# Editing a minibinder against a Hyphomicrobiales response regulator domain

Target, a response regulatory domain-containing protein from Hyphomicrobiales: MESVTILLAEDETLLLLDFEDALKEAGFMVLAVTSGKKAVEHLKAAESSIAGIVTDIRFAESPSGWDVTRIAREIDPEMPVVYISGDSAPDWASQGVPKSIMIEKPFVMSQMIVAISQLLNDRRAGAAALE

Starting minibinder, 67 residues: PPVEAFFERRPDGTYLVVREAGDEVRLPVPPFYLEQLKLATGRPDAIDPDRARRLKARYRRRQRAAQ

A model of the two together, with the target as the first chain:
């Protein structure tokens, strides 16, 4: 499988580095940022090659993870999205982008890897079926 | 080269301290971090030295990029 780039947004540095390590060990390239603002900057970069997003929901400042993924879906309507939440994000049903996955902290790192991998696989399978 | 990593309790919270060659960083420990570490390693108070070195290097790189 060709390496794909995951945008990882988490404002707690320890978690960011742990999640980054887990994604890299699974074979992903990772763009790791500590804010929604930096995440949006990467998404809007002209040469963006982001294949999926793993993001926390709440950041200290706007934009939130909800905003980041909304912008991502404006650019790529099928962008794979996994939310990581420490508070069960009661707004996921109304604020989360369609066909996203939410994982509550704390979690086993393999859950994150399986979630993003499943969404990437679903996208490829869906694309092949429409051809 | 040897790297030292340990948890330090301060009045404003818990920190992970990573020390190498006279340089050190202090990273705040979020409420569930030790639980995440226990899930990953089975040892909530231990961090692999090579991982600690990578953590420190990544943290310093991010600090420089933020300037």
């Amino acid at each position: 499988m060709e390496s794909v780039t995951i945008l990882l947004a988490e404002d707690e540095t320890l978690l960011l580095l742990d999640f980054e390590d887990a994604l890299k060990e699974a074979g992903f390239m990772v763009l790791a940022v500590t804010s929604g603002k930096k995440a949006v900057e990467h998404l809007k970069a002209a040469e963006s090659s982001i294949a999926g997003i793993v993001t926390d929901i709440r950041f200290a400042e706007s934009p939130s993870g909800w905003d980041v993924t909304r912008i991502a879906r404006e650019i790529d309507p099928e962008m794979p999205v996994v939310y990581i939440s420490g508070d069960s994000a009661p707004d996921w049903a109304s604020q989360g982008v369609p066909k996203s996955i939410m994982i509550e902290k704390p979690f086993v790192m393999s859950q994150m890897i399986v979630a993003i991998s499943q969404l990437l696989n679903d996208r490829r399978a869906g694309a092949a079926a429409l051809e | 080269p040897p790297v030292e990593a340990f948890f330090e309790r301060r009045p404003d919270g818990t920190y992970l301290v990573v020390r190498e060659a006279g340089d050190e960083v202090r990273l705040p420990v979020p409420p569930f971090y030790l639980e995440q570490l226990k899930l990953a390693t089975g040892r909530p108070d231990a961090i692999d030295p090579d991982r600690a070195r990578r953590l420190k290097a990544r943290y310093r790189r991010r600090q420089r990029a933020a300037q």

The site includes a helical stretch of the target, with hydrophobic Leu14, Leu15 and Leu17 beside acidic Asp18 and Asp21, and a loop running from Lys105 through Pro106 and Phe107 to Val108. The starting binder meets the helix with a strand, a loop and both of its own helices. Its Phe32 and first helix cover the target's loop.

All structures here are modeled, so every effect on binding is a prediction, not a measurement. Each design is made from the current lead and compared with it.

## Phe32→Ala

Predicted affinity decreases, and the starting design stays the lead. The binder's Phe32 sits in a loop and rests against the target's Leu15, Lys105 and Pro106. With alanine there is no reliable bound model, probably because a methyl group cannot cover that surface.

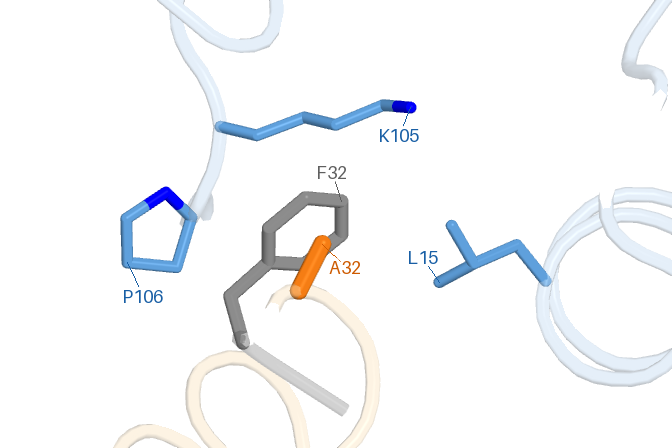
Phe32→Ala near the target's Leu15, Lys105 and Pro106, with the old side chain gray, the new one orange and target residues blue. Dashes in these pictures mark polar contacts in a single prediction; the text counts only contacts that most of the models share.

## Val29→Pro

This edit lowers predicted affinity and is dropped. The binder's loop residue Val29 only grazes the target's Leu14, and the variant's placement is uncertain. So little contact is at stake that backbone strain from a proline directly before Pro30 seems the likelier cause.

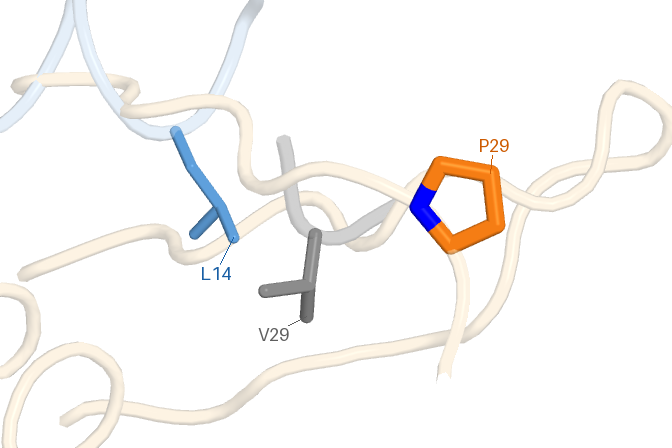
Val29→Pro laid onto the earlier pose, beside the target's Leu14.

## Leu16→Glu + Arg51→Trp

Together, these edits decrease predicted affinity, and neither is kept. The binder's Leu16, on its second strand, lies against the target's Leu14, while Arg51, on its second helix, forms salt bridges with the target's Asp18 and Asp21. The variant has no dependable pose. Either placing a charge by a leucine or replacing the arginine with a bulky ring could be responsible.

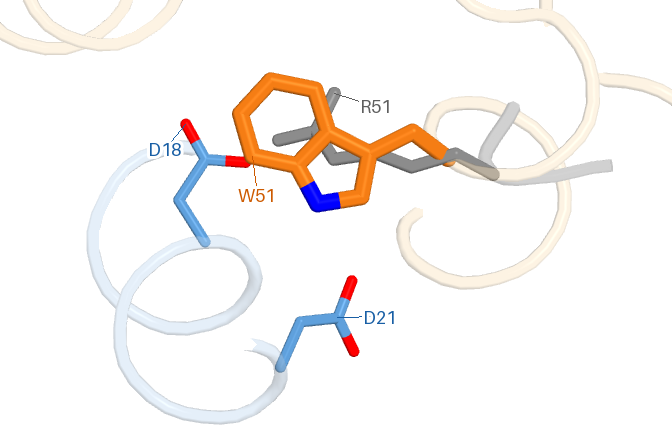
Arg51→Trp laid onto the earlier pose, with the target's Asp18 and Asp21.

## Gln36→Met

Predicted affinity increases, making this design the current lead. On the binder's first helix, Gln36 touches the target's Pro106 and hydrogen bonds to the backbone of Phe107. Methionine gives up that bond but packs against Phe19, Pro106 and Phe107. A flexible, nonpolar chain apparently suits this hydrophobic patch better than an amide.

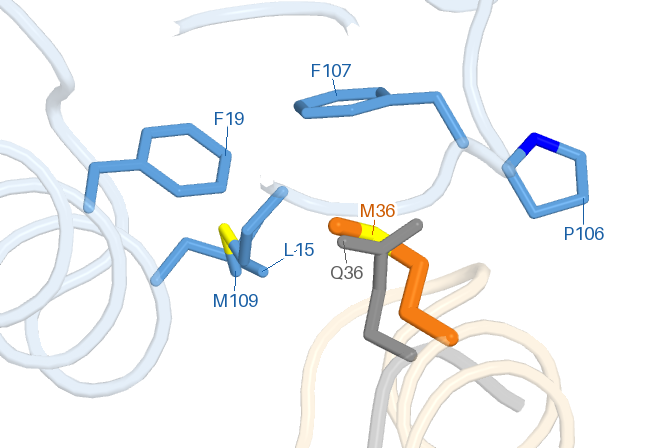
Gln36→Met among the target's Leu15, Phe19, Pro106, Phe107 and Met109.

## Pro28→Lys

The result is an increase in predicted affinity, so Lys28 joins the lead. Either residue, on the binder's third strand, merely brushes the target's Leu14, and the binder's Arg58 loses a hydrogen bond to the target's Leu17 backbone. The contacts don't explain the gain. Lysine may suit the strand better, or complement the target's acidity from a distance.

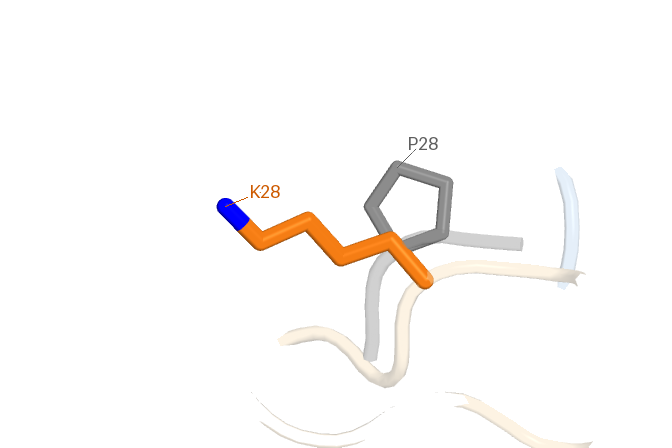
Pro28→Lys, with no target residue close enough to draw.

## Leu16→Ile + Pro30→Lys

Predicted affinity falls sharply, and the pair is discarded. In the lead, the binder's Leu16 and loop residue Pro30 both meet the target's Leu14, with Pro30 also reaching Glu12 and Leu15. The variant cannot be placed reliably. Altered packing or a looser loop might matter, but this design cannot separate the edits.

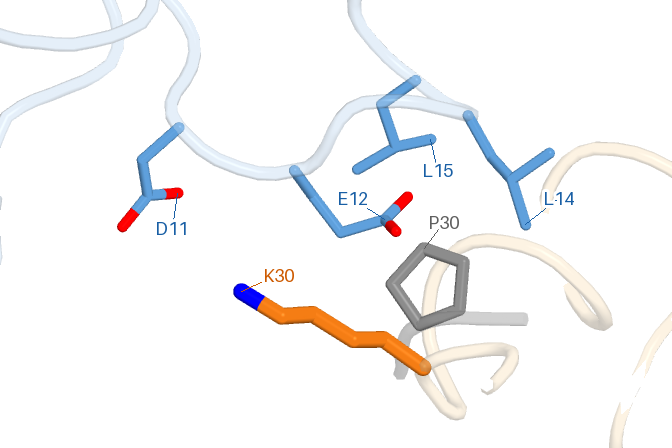
Pro30→Lys near the target's Asp11, Glu12, Leu14 and Leu15.

## Leu16→Phe

With phenylalanine, predicted affinity decreases, so leucine stays. The ring still contacts the target's Leu14. Elsewhere, the binder's Arg54 loses its salt bridge to the target's Asp21, and the binder's Arg62 leaves the target's Leu16. The different shape may nudge the second helix out of position.

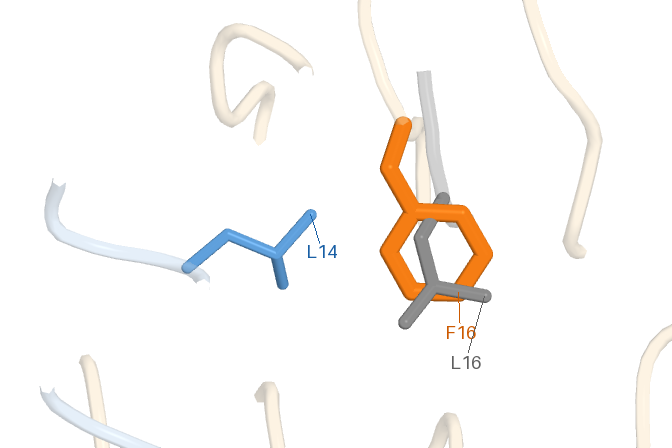
Leu16→Phe beside the target's Leu14.

## Glu35→Ile

This design also decreases predicted affinity and is set aside. Both side chains, on the binder's first helix, lie against the target's Pro106, while the binder's Phe32 loses contact with the target's Gly86. The extra hydrophobicity finds no new partner, and isoleucine's branching may disturb the neighboring loop.

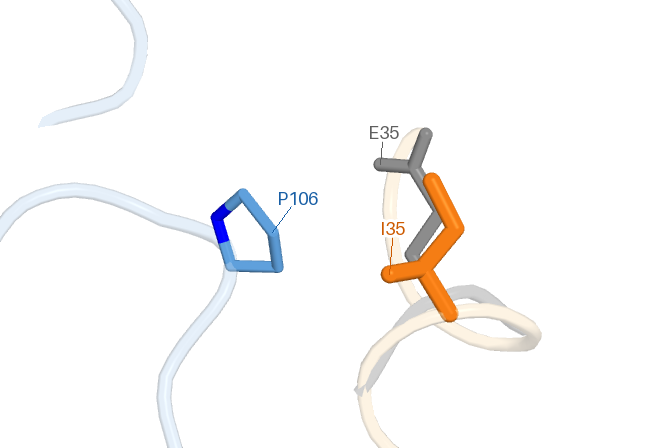
Glu35→Ile next to the target's Pro106.

## Met36→Val

A large decrease in predicted affinity keeps methionine in the lead. The binder's Met36 reaches the target's Phe19, Pro106 and Phe107, whereas valine yields no trustworthy complex. It is probably too short for the patch, and branching next to the backbone is unfavorable in a helix.

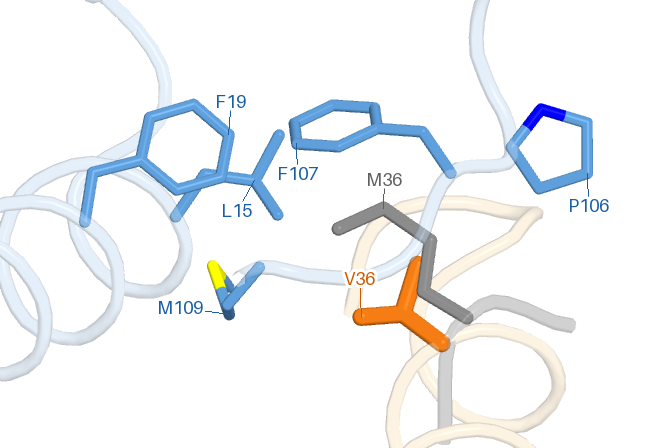
Met36→Val with the target's Leu15, Phe19, Pro106, Phe107 and Met109.

## Pro44→Gly

Predicted affinity increases, and Gly44 is carried forward. This binder loop position makes no consistent contact with the target before or after, so the interface offers no explanation. Glycine might let the link between the helices relax.

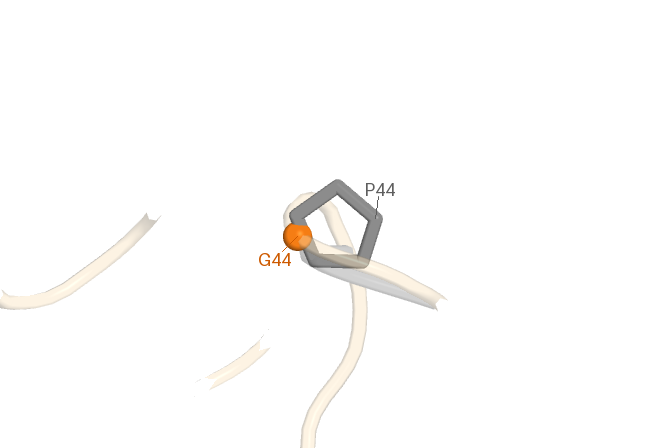
Pro44→Gly, with no target residue near enough to show.

## Arg51→Glu

Reversing this charge decreases predicted affinity steeply, and the lead is unchanged. The binder's Arg51 pairs with the target's Asp18, while the glutamate variant has no convincing bound pose. A carboxylate facing this acidic helix would probably be repelled, on top of losing the salt bridge.

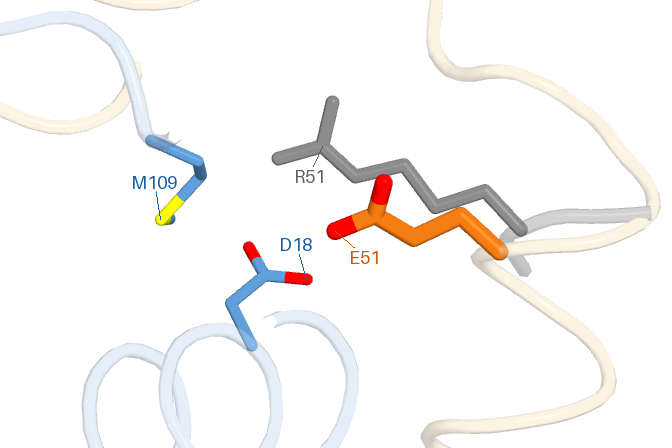
Arg51→Glu laid onto the earlier pose, with the target's Asp18 and Met109.

## Ala46→Arg

Predicted affinity holds about steady, and the edit is not adopted. Neither residue in this binder loop keeps contact with the target. Added positive charge seems to offer little here without a partner.

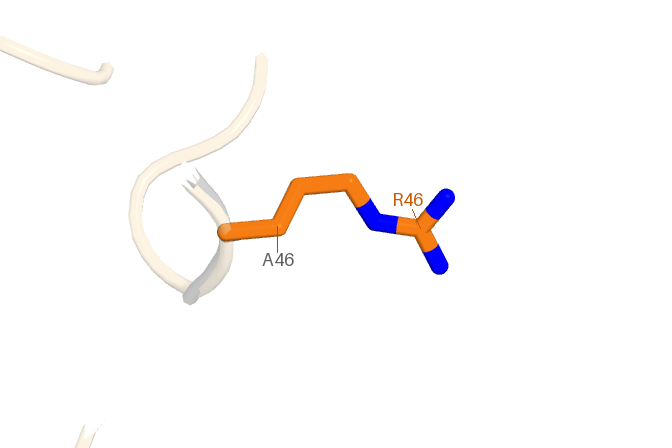
Ala46→Arg, with no target residue within drawing range.

## Leu55→Tyr

Tyrosine brings a large drop in predicted affinity and is not retained. Like leucine, it packs from the binder's second helix against the target's Leu14, Leu17 and Asp18, and it adds a hydrogen bond to Asp18. The binder's Leu39 also gains contact with the target's Val108.

However, the binder's Tyr33 loses its own hydrogen bond to Asp18, and its Met36 and Arg58 lose the target's Leu15 and Glu20, respectively. The new ring may be competing with Tyr33 and crowding the interface.

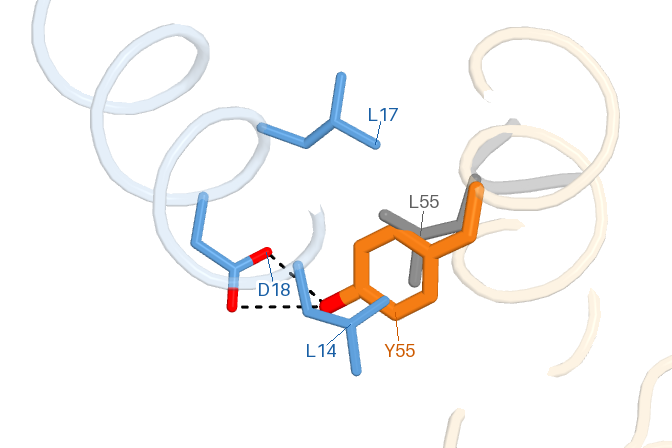
Leu55→Tyr, with the old binder laid onto the new pose, near the target's Leu14, Leu17 and Asp18.

## Phe32→Leu

Predicted affinity is essentially unchanged, so the lead keeps phenylalanine. Leucine in this binder loop preserves contact with the target's Gly86 and Lys105 but loses Pro106. Taken with the alanine result, this suggests that the position needs hydrophobic bulk, though not necessarily a ring.

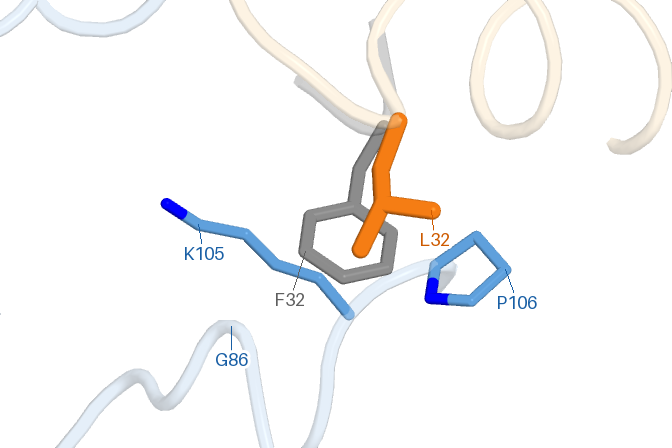
Phe32→Leu against the target's Gly86, Lys105 and Pro106.

## Leu16→Ile

On its own, this edit greatly decreases predicted affinity, and it is dropped. Isoleucine still meets the target's Leu14, but the binder's Tyr33 loses its hydrogen bond to the target's Asp18. The binder's Met36 and Leu55 also come away from the target's Leu15 and Asp18, respectively.

Leucine's exact shape appears to help seat the surrounding interface. This edit could account for the earlier loss alongside Pro30→Lys, leaving that lysine's effect unknown.

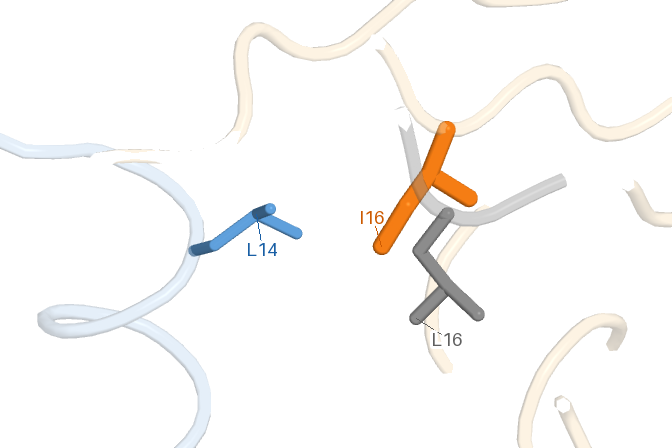
Leu16→Ile beside the target's Leu14.

## Leu39→Arg + Arg51→Leu

Predicted affinity increases, and both edits enter the lead. On the binder's first helix, Leu39 packs against the target's Pro106 and Phe107. Arginine keeps the Pro106 contact and hydrogen bonds to its backbone. At binder position 51, leucine trades the salt bridge with the target's Asp18 for packing against Asp21. The binder's Leu55 loses the target's Leu14.

Neither edit can take the credit alone. Still, position 51 can evidently do without a positive charge in this combination, which points to repulsion as glutamate's problem.

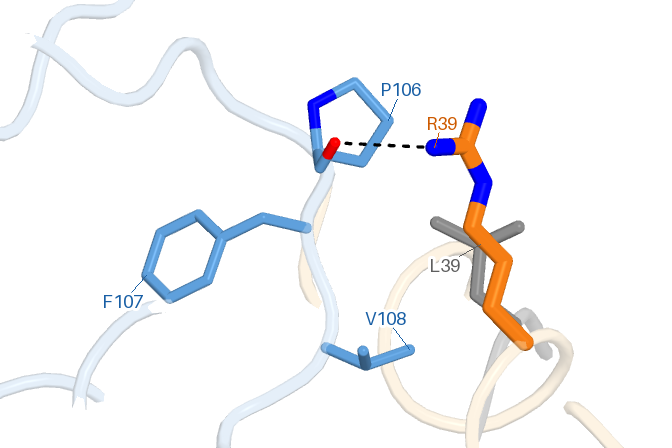
Leu39→Arg near the target's Pro106, Phe107 and Val108.

## Arg39→Met

Here predicted affinity decreases substantially, so arginine remains. Methionine packs on the target's Pro106, Phe107 and Val108 but cannot replace the hydrogen bond to Pro106's backbone, and the binder shifts. Its Phe32, Leu51 and Leu55 gain the target's Leu15, Leu17 and Thr13, respectively, while its Leu16 and Leu27 lose the target's Leu14, and Leu27 also leaves Leu17. Arginine's hydrogen bond may help fix the binder's orientation.

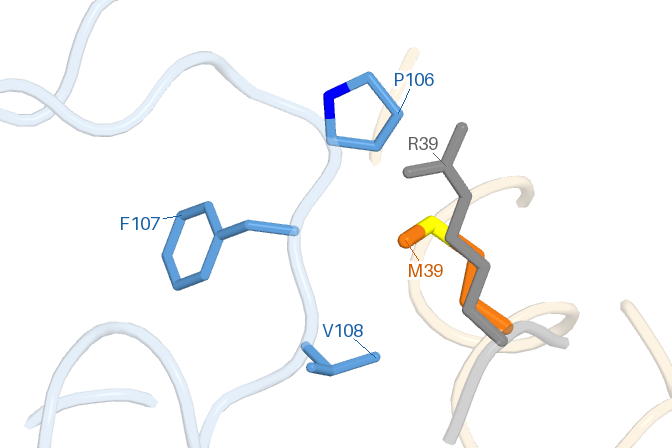
Arg39→Met with the target's Pro106, Phe107 and Val108.

## Met36→Pro

Proline causes a marked decrease in predicted affinity and is not kept. The binder's Met36 now contacts the target's Leu15, Pro106 and Phe107, but proline only skims Pro106. The binder's Leu16, Pro30 and Tyr33 all lose the target's Leu14, although Val29 gains it and Phe32 gains Leu15. Proline probably both leaves the patch unfilled and distorts the first helix.

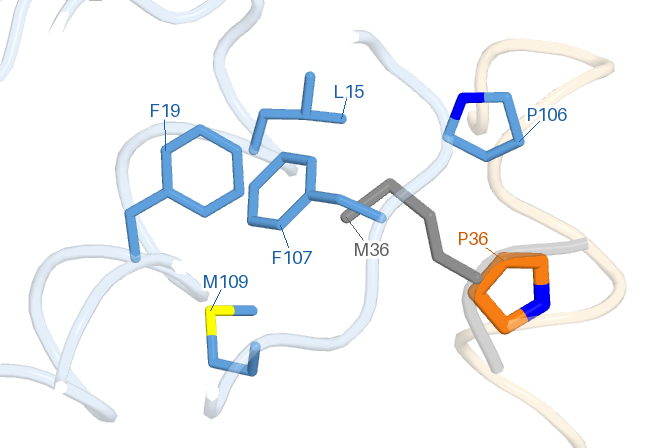
Met36→Pro among the target's Leu15, Phe19, Pro106, Phe107 and Met109.

## Arg54→Glu

Predicted affinity decreases sharply, leaving the lead as it is. From the binder's second helix, Arg54 lies against the target's Asp21 and forms a salt bridge with it. The variant has no reliable pose, plausibly because attraction turns into repulsion.

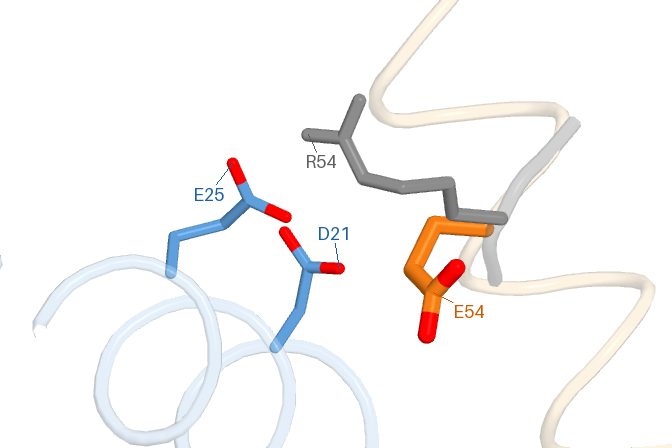
Arg54→Glu laid onto the earlier pose, with the target's Asp21 and Glu25.

## The best design

The best design carries Pro28→Lys + Gln36→Met + Leu39→Arg + Pro44→Gly + Arg51→Leu. Its predicted affinity is far higher than the starting design's, and its interface is modeled with confidence.

Final sequence: PPVEAFFERRPDGTYLVVREAGDEVRLKVPPFYLEMLKRATGRGDAIDPDLARRLKARYRRRQRAAQ

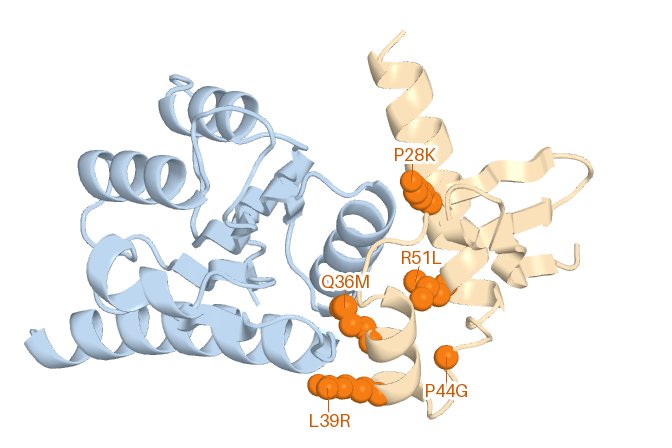
The final complex, with the target pale blue, the binder pale orange and side chains that differ from the start as orange spheres.

## What this target wants from a binder

The predictions favor closely fitted nonpolar cover for the target's Leu14, Leu15 and Leu17, supplied by the binder's Leu16, Leu27, Pro30, Tyr33, Leu55 and Tyr59. Leucine is preferred over the alternatives tried at 16 and 55, and losing Tyr33's hydrogen bond to the target's Asp18 accompanies large predicted losses.

At the target's Lys105–Phe107 loop, they favor a sizable hydrophobe at binder position 32, a long, flexible methionine at 36, and arginine at 39 reaching the Pro106 backbone. Glutamate does better than isoleucine at 35.

The target's Glu20 and Asp21 are met by the binder's Arg58, with Arg54 also pairing with Asp21. Position 51 can be leucine, at least alongside Arg39. Lys28 and Gly44 are favored for reasons the contacts leave open.

The models argue against acidic residues at binder positions 51 and 54, short side chains at 32 and 36, proline at 29 or 36, and new contacts that come at the expense of established ones.